A phenylalanine on a strand of RelG, a putative toxin from Desulfobacteraceae, lay between the two parts of the site studied here: a strand edge and a helical face rich in basic side chains. The binder was a nanobody. All structures were computed, and every verdict on binding was a prediction drawn from the modeled interface, never a measurement.

Target: MYRVSFTPVAAEMFHSLHPDIRKEIKAATKELYNNPWLGKHLEDCLASFYSLRVKRYRIIYKVDNEKRIVVVCAIGHRRDVYDVASELL

Starting nanobody: QVQLVESGGGLVQAGGSLKVSCAASGRTDSIEIMAWFRQAPGKEREFVSGISRGGSTEYADSVKGRFTISRDNTKNTVSLQMDSLKPEDTAVYYCAATDLIIAYFSDEDLFDYWGQGTQVTVSS

Modelled complex:
Amino acid sequence: MYRVSFTPVAAEMFHSLHPDIRKEIKAATKELYNNPWLGKHLEDCLASFYSLRVKRYRIIYKVDNEKRIVVVCAIGHRRDVYDVASELL
Amino acid sequence: QVQLVESGGGLVQAGGSLKVSCAASGRTDSIEIMAWFRQAPGKEREFVSGISRGGSTEYADSVKGRFTISRDNTKNTVSLQMDSLKPEDTAVYYCAATDLIIAYFSDEDLFDYWGQGTQVTVSS
Repeated sequence: MYRVSFTPVAAEMFHSLHPDIRKEIKAATKELYNNPWLGKHLEDCLASFYSLRVKRYRIIYKVDNEKRIVVVCAIGHRRDVYDVASELL
Repeated sequence: QVQLVESGGGLVQAGGSLKVSCAASGRTDSIEIMAWFRQAPGKEREFVSGISRGGSTEYADSVKGRFTISRDNTKNTVSLQMDSLKPEDTAVYYCAATDLIIAYFSDEDLFDYWGQGTQVTVSS
């Protein structure tokens, strides 16, 4: 089973969400404990990231298989998801 | 699954001290953050203090300098030493836990596992 970690940036994004979506994001991260590959594997320059959909939002994350940790790097609205991921490079 | 059981609540006079403890059982190796919340009659539940597996601590401003959180990872217990107690500290104290590795523990939405609570009453 994997652990789920938030980068400092992702933690601030999580805490800034409206309460209703914050609860849904939290529930989605629990699914990653059992299956880190539920999200869509991104392509090209973003290939180190996955994107998991939660309503209009996306969770951008990496999987560290050696440590068995999912690292949540950003949370963003679907219309901004690739800009958010690009800024993490 | 994780179960949390609080103990150590009771009646104490203002200015006194009390220690509450929380024991975790079940899949405790995944617990990253343990925290205390409290709820006074007619009020919303509020964050009191939290501690990570690595020992990082957070306190609500209202309890800083008076309360000390500690954690024993081998026994899977968290304790809250409450000194200089005031009547406004009267509440049911809840232990909470999450598997998330995340900064800023005060958001109760982080926590999936909750105890039944222990009553702390501070009389004048």

Numbering runs sequentially along each chain, and target residues are labeled as such. The nanobody's CDR3 loop ran along the strand at that phenylalanine, target F6, and reached the helices, while E32 in CDR1 paired with target R3. Each candidate was compared with its parent, the best design up to that point.

## Candidate 1: E32D+I102V

Against the target, E32D+I102V made for a far worse predicted binder. E32 had formed a salt bridge with target R3, and I102 had rested on target F6, A11 and F14. Each substitution removed a carbon, possibly costing reach, but no reliable pose emerged to show it.

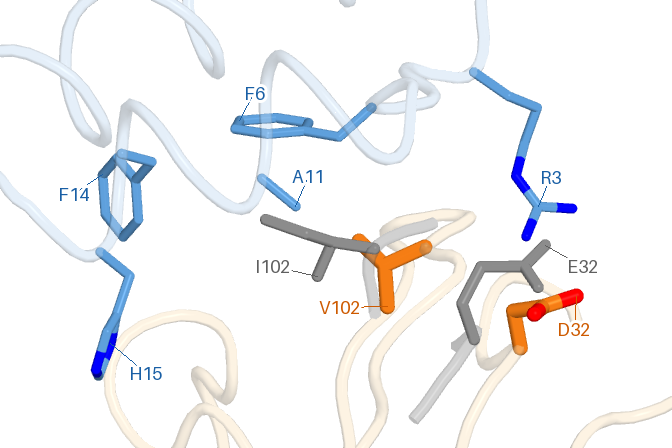
E32D+I102V near target R3, F6, A11 and F14, with old side chains gray, new ones orange and target residues blue. Throughout, dashed lines are the polar contacts of just the one model drawn; the text counts only contacts that most of the models share.

## Candidate 2: D107N+L110Y

One would expect the D107N+L110Y variant to bind much more weakly than the parent. Neutral N107 hydrogen-bonded to target H15 but lacked the aspartate's salt bridge to target R22. Y110 lay against target F6, A11 and F14, placing a hydroxyl on the A11 backbone. Lost charge pairing or added bulk could have been responsible.

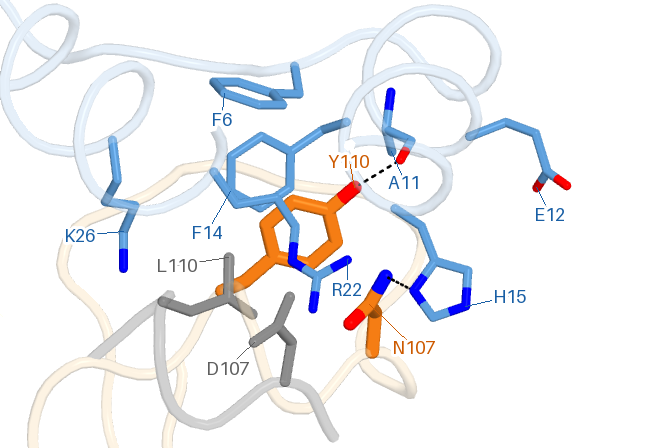
D107N+L110Y beside target F6, A11, F14, H15 and R22.

## Candidate 3: E32D+I101L

For E32D+I101L, predicted binding deteriorated sharply, and the model gave no dependable pose. I101 had lain over target R3 and S5, pairing its backbone with target V4 and F6. Leucine favors strand geometry less than β-branched isoleucine does, although the shortened acid at 32 was equally suspect.

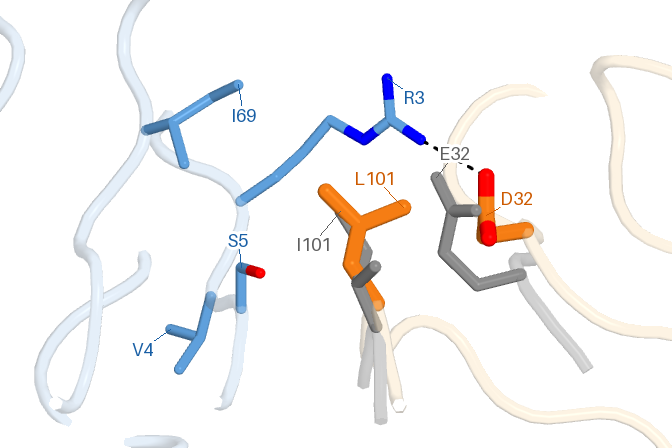
E32D+I101L beside target R3, V4 and S5.

## Candidate 4: L100M+I101V

L100M+I101V left the modeled hold on the target far looser, with no trustworthy placement. L100 had touched target V4, F6 and K26. Valine preserved branching at 101, so either branching alone was insufficient or flexible methionine served poorly next door.

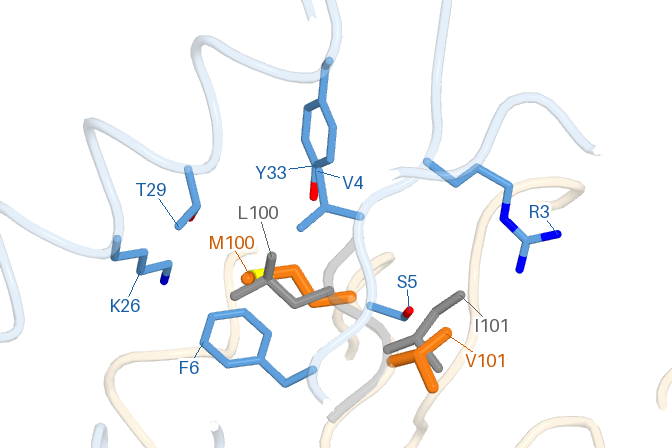
L100M+I101V near target R3, V4, S5, F6 and K26.

## Candidate 5: I101S+F111G

With I101S+F111G in place, the binder was predicted to underperform the parent badly, and its pose was uncertain. Serine removed most of the nonpolar cover over the target strand. F111 had only grazed target K26, but glycine may have loosened the loop itself.

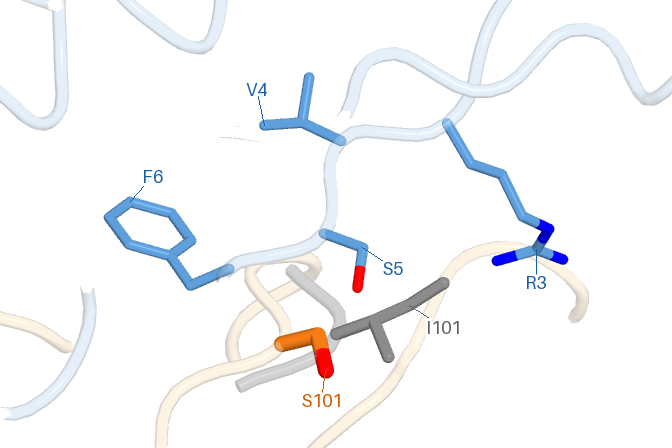
I101S beside target R3, V4, S5 and F6.

## Candidate 6: D107Y+D109L

With D107Y+D109L, recognition was predicted to improve, and this candidate became the parent. Both aspartates gave up salt bridges to target R22. Y107 instead lay on target A11 and H15 and hydrogen-bonded to target E12, while L109 settled against target F14, H15 and R22. Y104 also reached target P8. Covering the helical face apparently outweighed pairing its charges, since exposed salt bridges must compete with water.

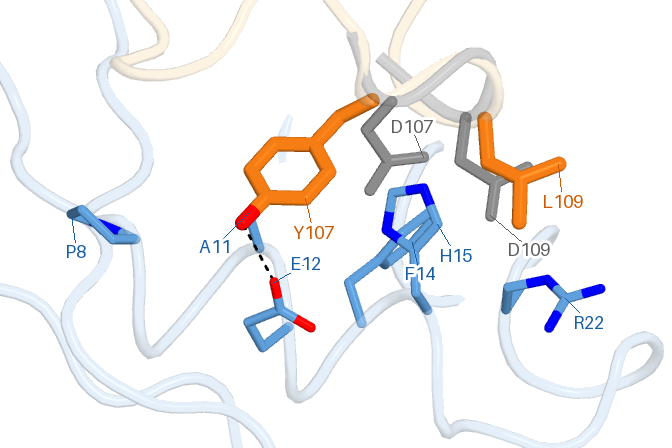
D107Y+D109L near target A11, E12, F14, H15 and R22, with the old binder laid onto the new pose.

## Candidate 7: Y107D+L110F

Y107D+L110F made for a much poorer binder in the model. The restored aspartate contacted target H15 but lost target A11 and E12, without recovering its bridge to target R22. F110 occupied the same patch as leucine, on target F6, A11 and F14. Losing the tyrosine's cover was a plausible cause, though the substitutions were not separated.

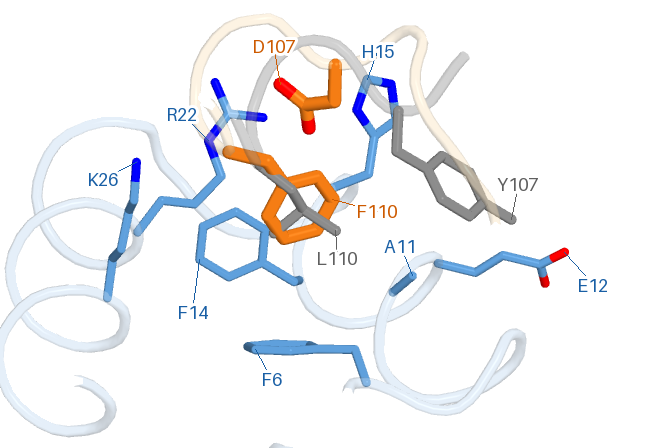
Y107D+L110F beside target F6, A11, E12, F14 and H15.

## Candidate 8: D99E+I102L

The D99E+I102L variant was expected to bind more tightly, and both substitutions were carried forward. E99 kept a backbone-mediated hydrogen bond with target Y33. I102 had by then only brushed target F6, whereas L102 sat against it, and L109 and L110 gained contacts with target H15. A better nonpolar fit may explain the gain, but the glutamate's share was unknown.

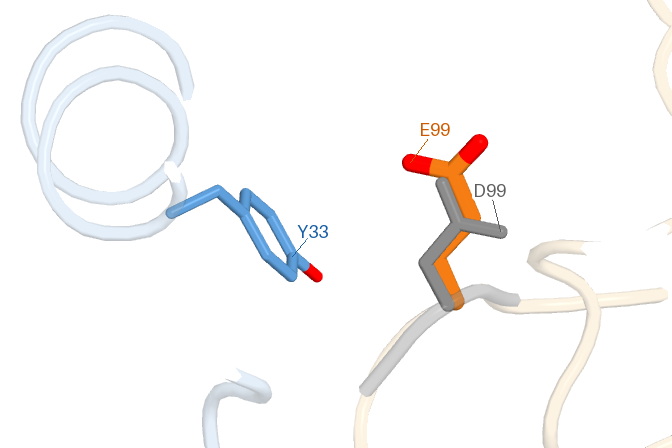
D99E beside target Y33.

## Candidate 9: L109D+L110F

For L109D+L110F, computed binding deteriorated. D109 formed a salt bridge with target R22 and a hydrogen bond to target H15, but abandoned the leucine's packing, including that on target F14. F110 kept its nonpolar patch yet lost target H15. The added charge pair evidently did not offset the other changes.

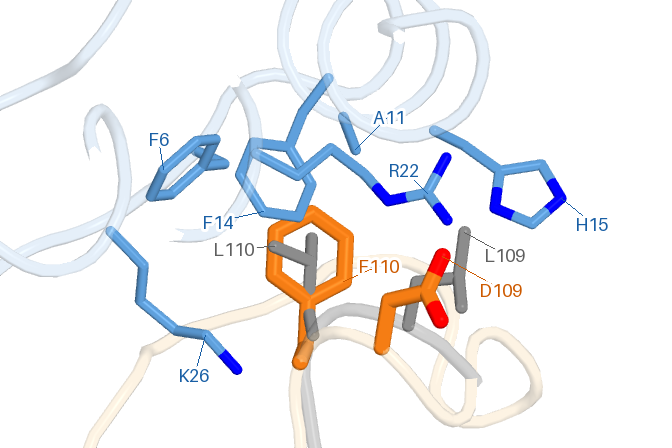
L109D+L110F beside target F6, F14, H15 and R22.

## Candidate 10: Y104I+L109E

Y104I+L109E left the predicted hold about as it was, so the parent stayed. Isoleucine touched target P8 as tyrosine had. E109 bridged to target R22 and, unlike aspartate, still lay against target F14. Both positions seemed to allow some variety, unless opposing effects had canceled.

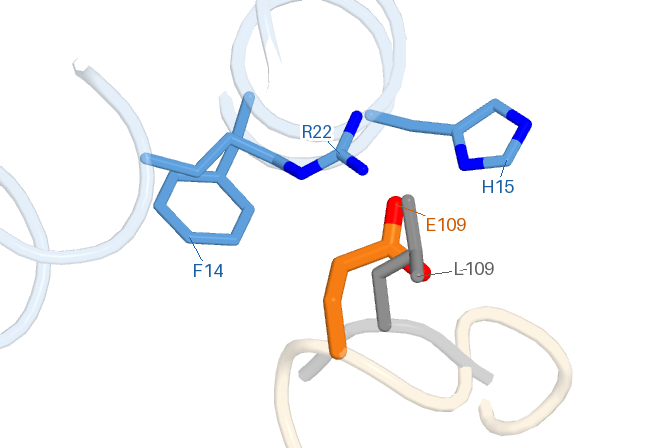
L109E beside target F14, H15 and R22.

## Candidate 11: I101K+L109W

Carrying I101K+L109W, the binder fell far short of the parent in the prediction. The pose shifted: K101 lost the backbone pairing with target F6, and E32 lost its bridge to target R3. W109 moved to target A11 and H15, away from F14 and R22. A positive charge beside an arginine, or an oversized ring, may have displaced the loop.

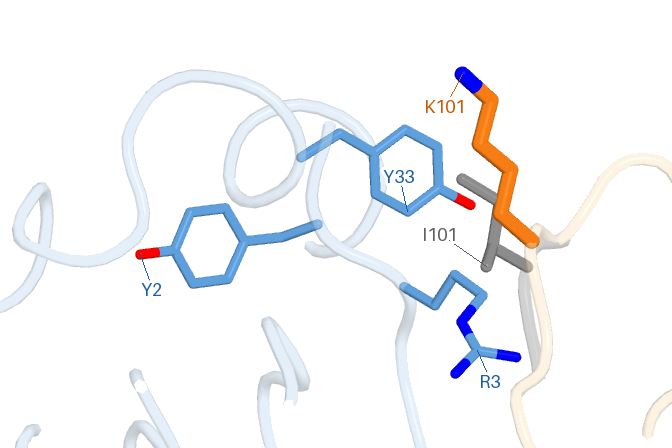
I101K near target R3 and Y33, with the old binder laid onto the new pose.

## Candidate 12: L100F+L109S

With L100F+L109S, modeled recognition improved, giving a new parent. F100 retained target V4 and F6 and extended to target K26 and K30, whose long carbon chains can support an aromatic ring. Small S109 still touched target F14 and R22 and hydrogen-bonded to target H15. The ring's wider reach may have outweighed several lost contacts, among them the hydrogen bond from Y107 to target E12.

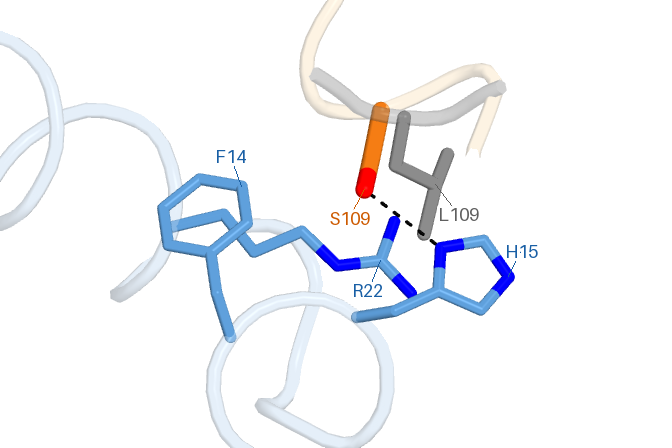
L109S beside target F14, H15 and R22.

## Candidate 13: Y107H+L110K

Y107H+L110K yielded a far worse predicted binder. The smaller H107 kept target H15 but lost target A11 and E12. K110 hydrogen-bonded to the backbone of target A11 and let go of target F6. Reduced cover and a charge on a nonpolar patch probably both cost something.

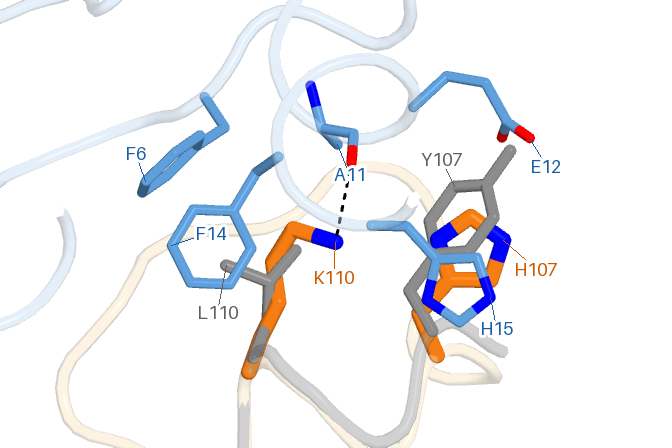
Y107H+L110K beside target F6, A11, E12, F14 and H15.

## Candidate 14: E108F+D112N

One would expect E108F+D112N to bind more weakly than the parent. F108 gained packing on target H15, which the glutamate had scarcely reached. N112, however, lost the salt bridges to target K26 and K30, suggesting that this lysine pair favored a full negative charge.

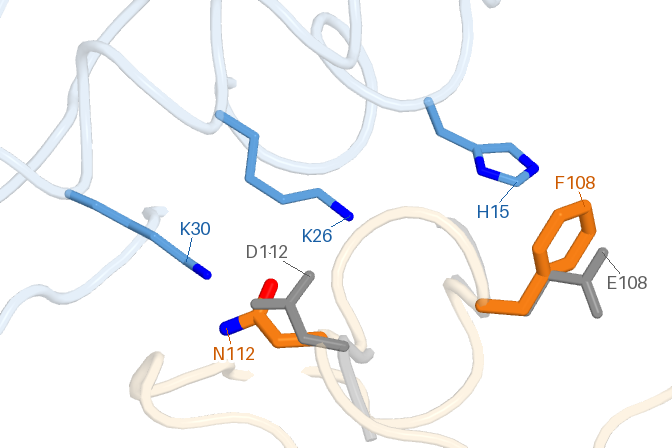
E108F+D112N near target H15, K26 and K30.

## Candidate 15: F100L+L102V

For F100L+L102V, predicted binding fell steeply. L100 withdrew from target K26 and K30, and V102 hardly reached target F6. Both side chains had shrunk, which probably left the surface around that ring underfilled.

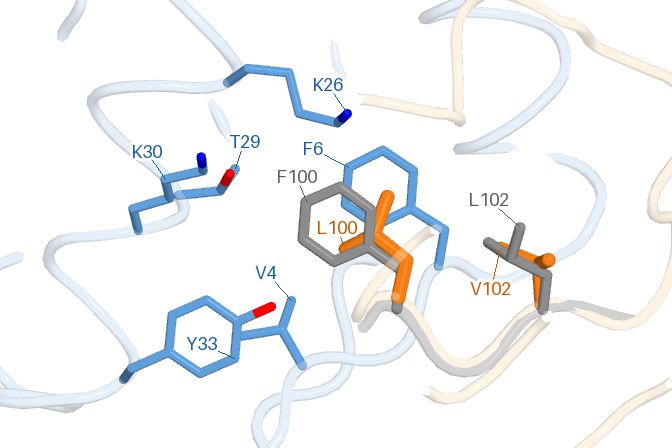
F100L+L102V near target V4, F6, K26 and K30.

## Candidate 16: F100E+Y104T

F100E+Y104T loosened the computed hold. E100 still touched target V4 and F6, bridged to target K26 and K30, and hydrogen-bonded to target Y33, while T104 lost target P8. The new polar bonds apparently could not replace the contacts of two aromatic rings.

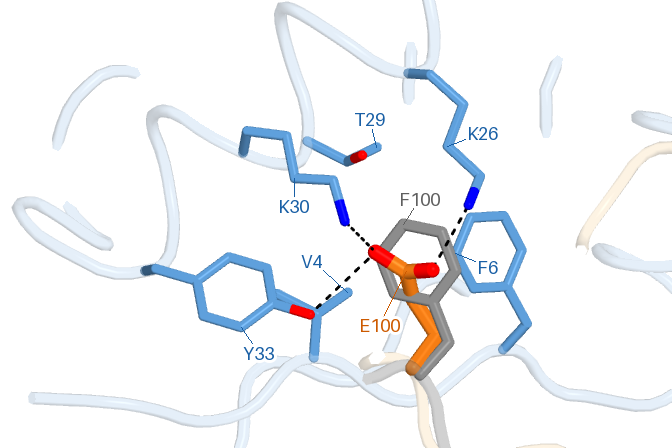
F100E beside target V4, F6, K26, K30 and Y33.

## What the target favored

The best design was candidate 12, which differed from the start by D99E+L100F+I102L+D107Y+D109S. It was predicted to bind far better, with a confidently modeled interface.

Final nanobody: QVQLVESGGGLVQAGGSLKVSCAASGRTDSIEIMAWFRQAPGKEREFVSGISRGGSTEYADSVKGRFTISRDNTKNTVSLQMDSLKPEDTAVYYCAATEFILAYFSYESLFDYWGQGTQVTVSS

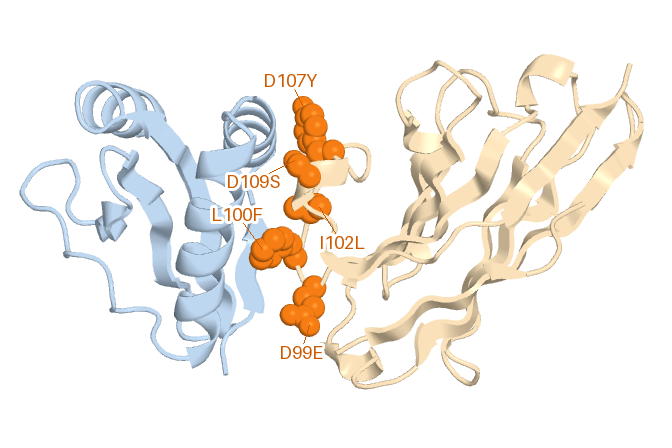
The final complex, with the target pale blue, the binder pale orange and side chains that differ from the start as orange spheres.

Substitutions always came in pairs, so single-position preferences remained inferences. The predictions favored nonpolar cover around target F6: isoleucine at 101 on the paired strand, phenylalanine at 100 reaching the lysines, and leucines at 102 and 110. On the helical face, they favored tyrosine at 107 and a side chain at 104 able to reach target P8. Position 109 accommodated leucine, glutamate or serine, each touching target F14 and R22. Acids were best kept at 32, facing target R3, and at 112, facing target K26 and K30.

The predictions argued against replacing I101, shrinking residue 102 to valine, putting an aromatic ring or a positive charge at 110, and trading packing for extra salt bridges.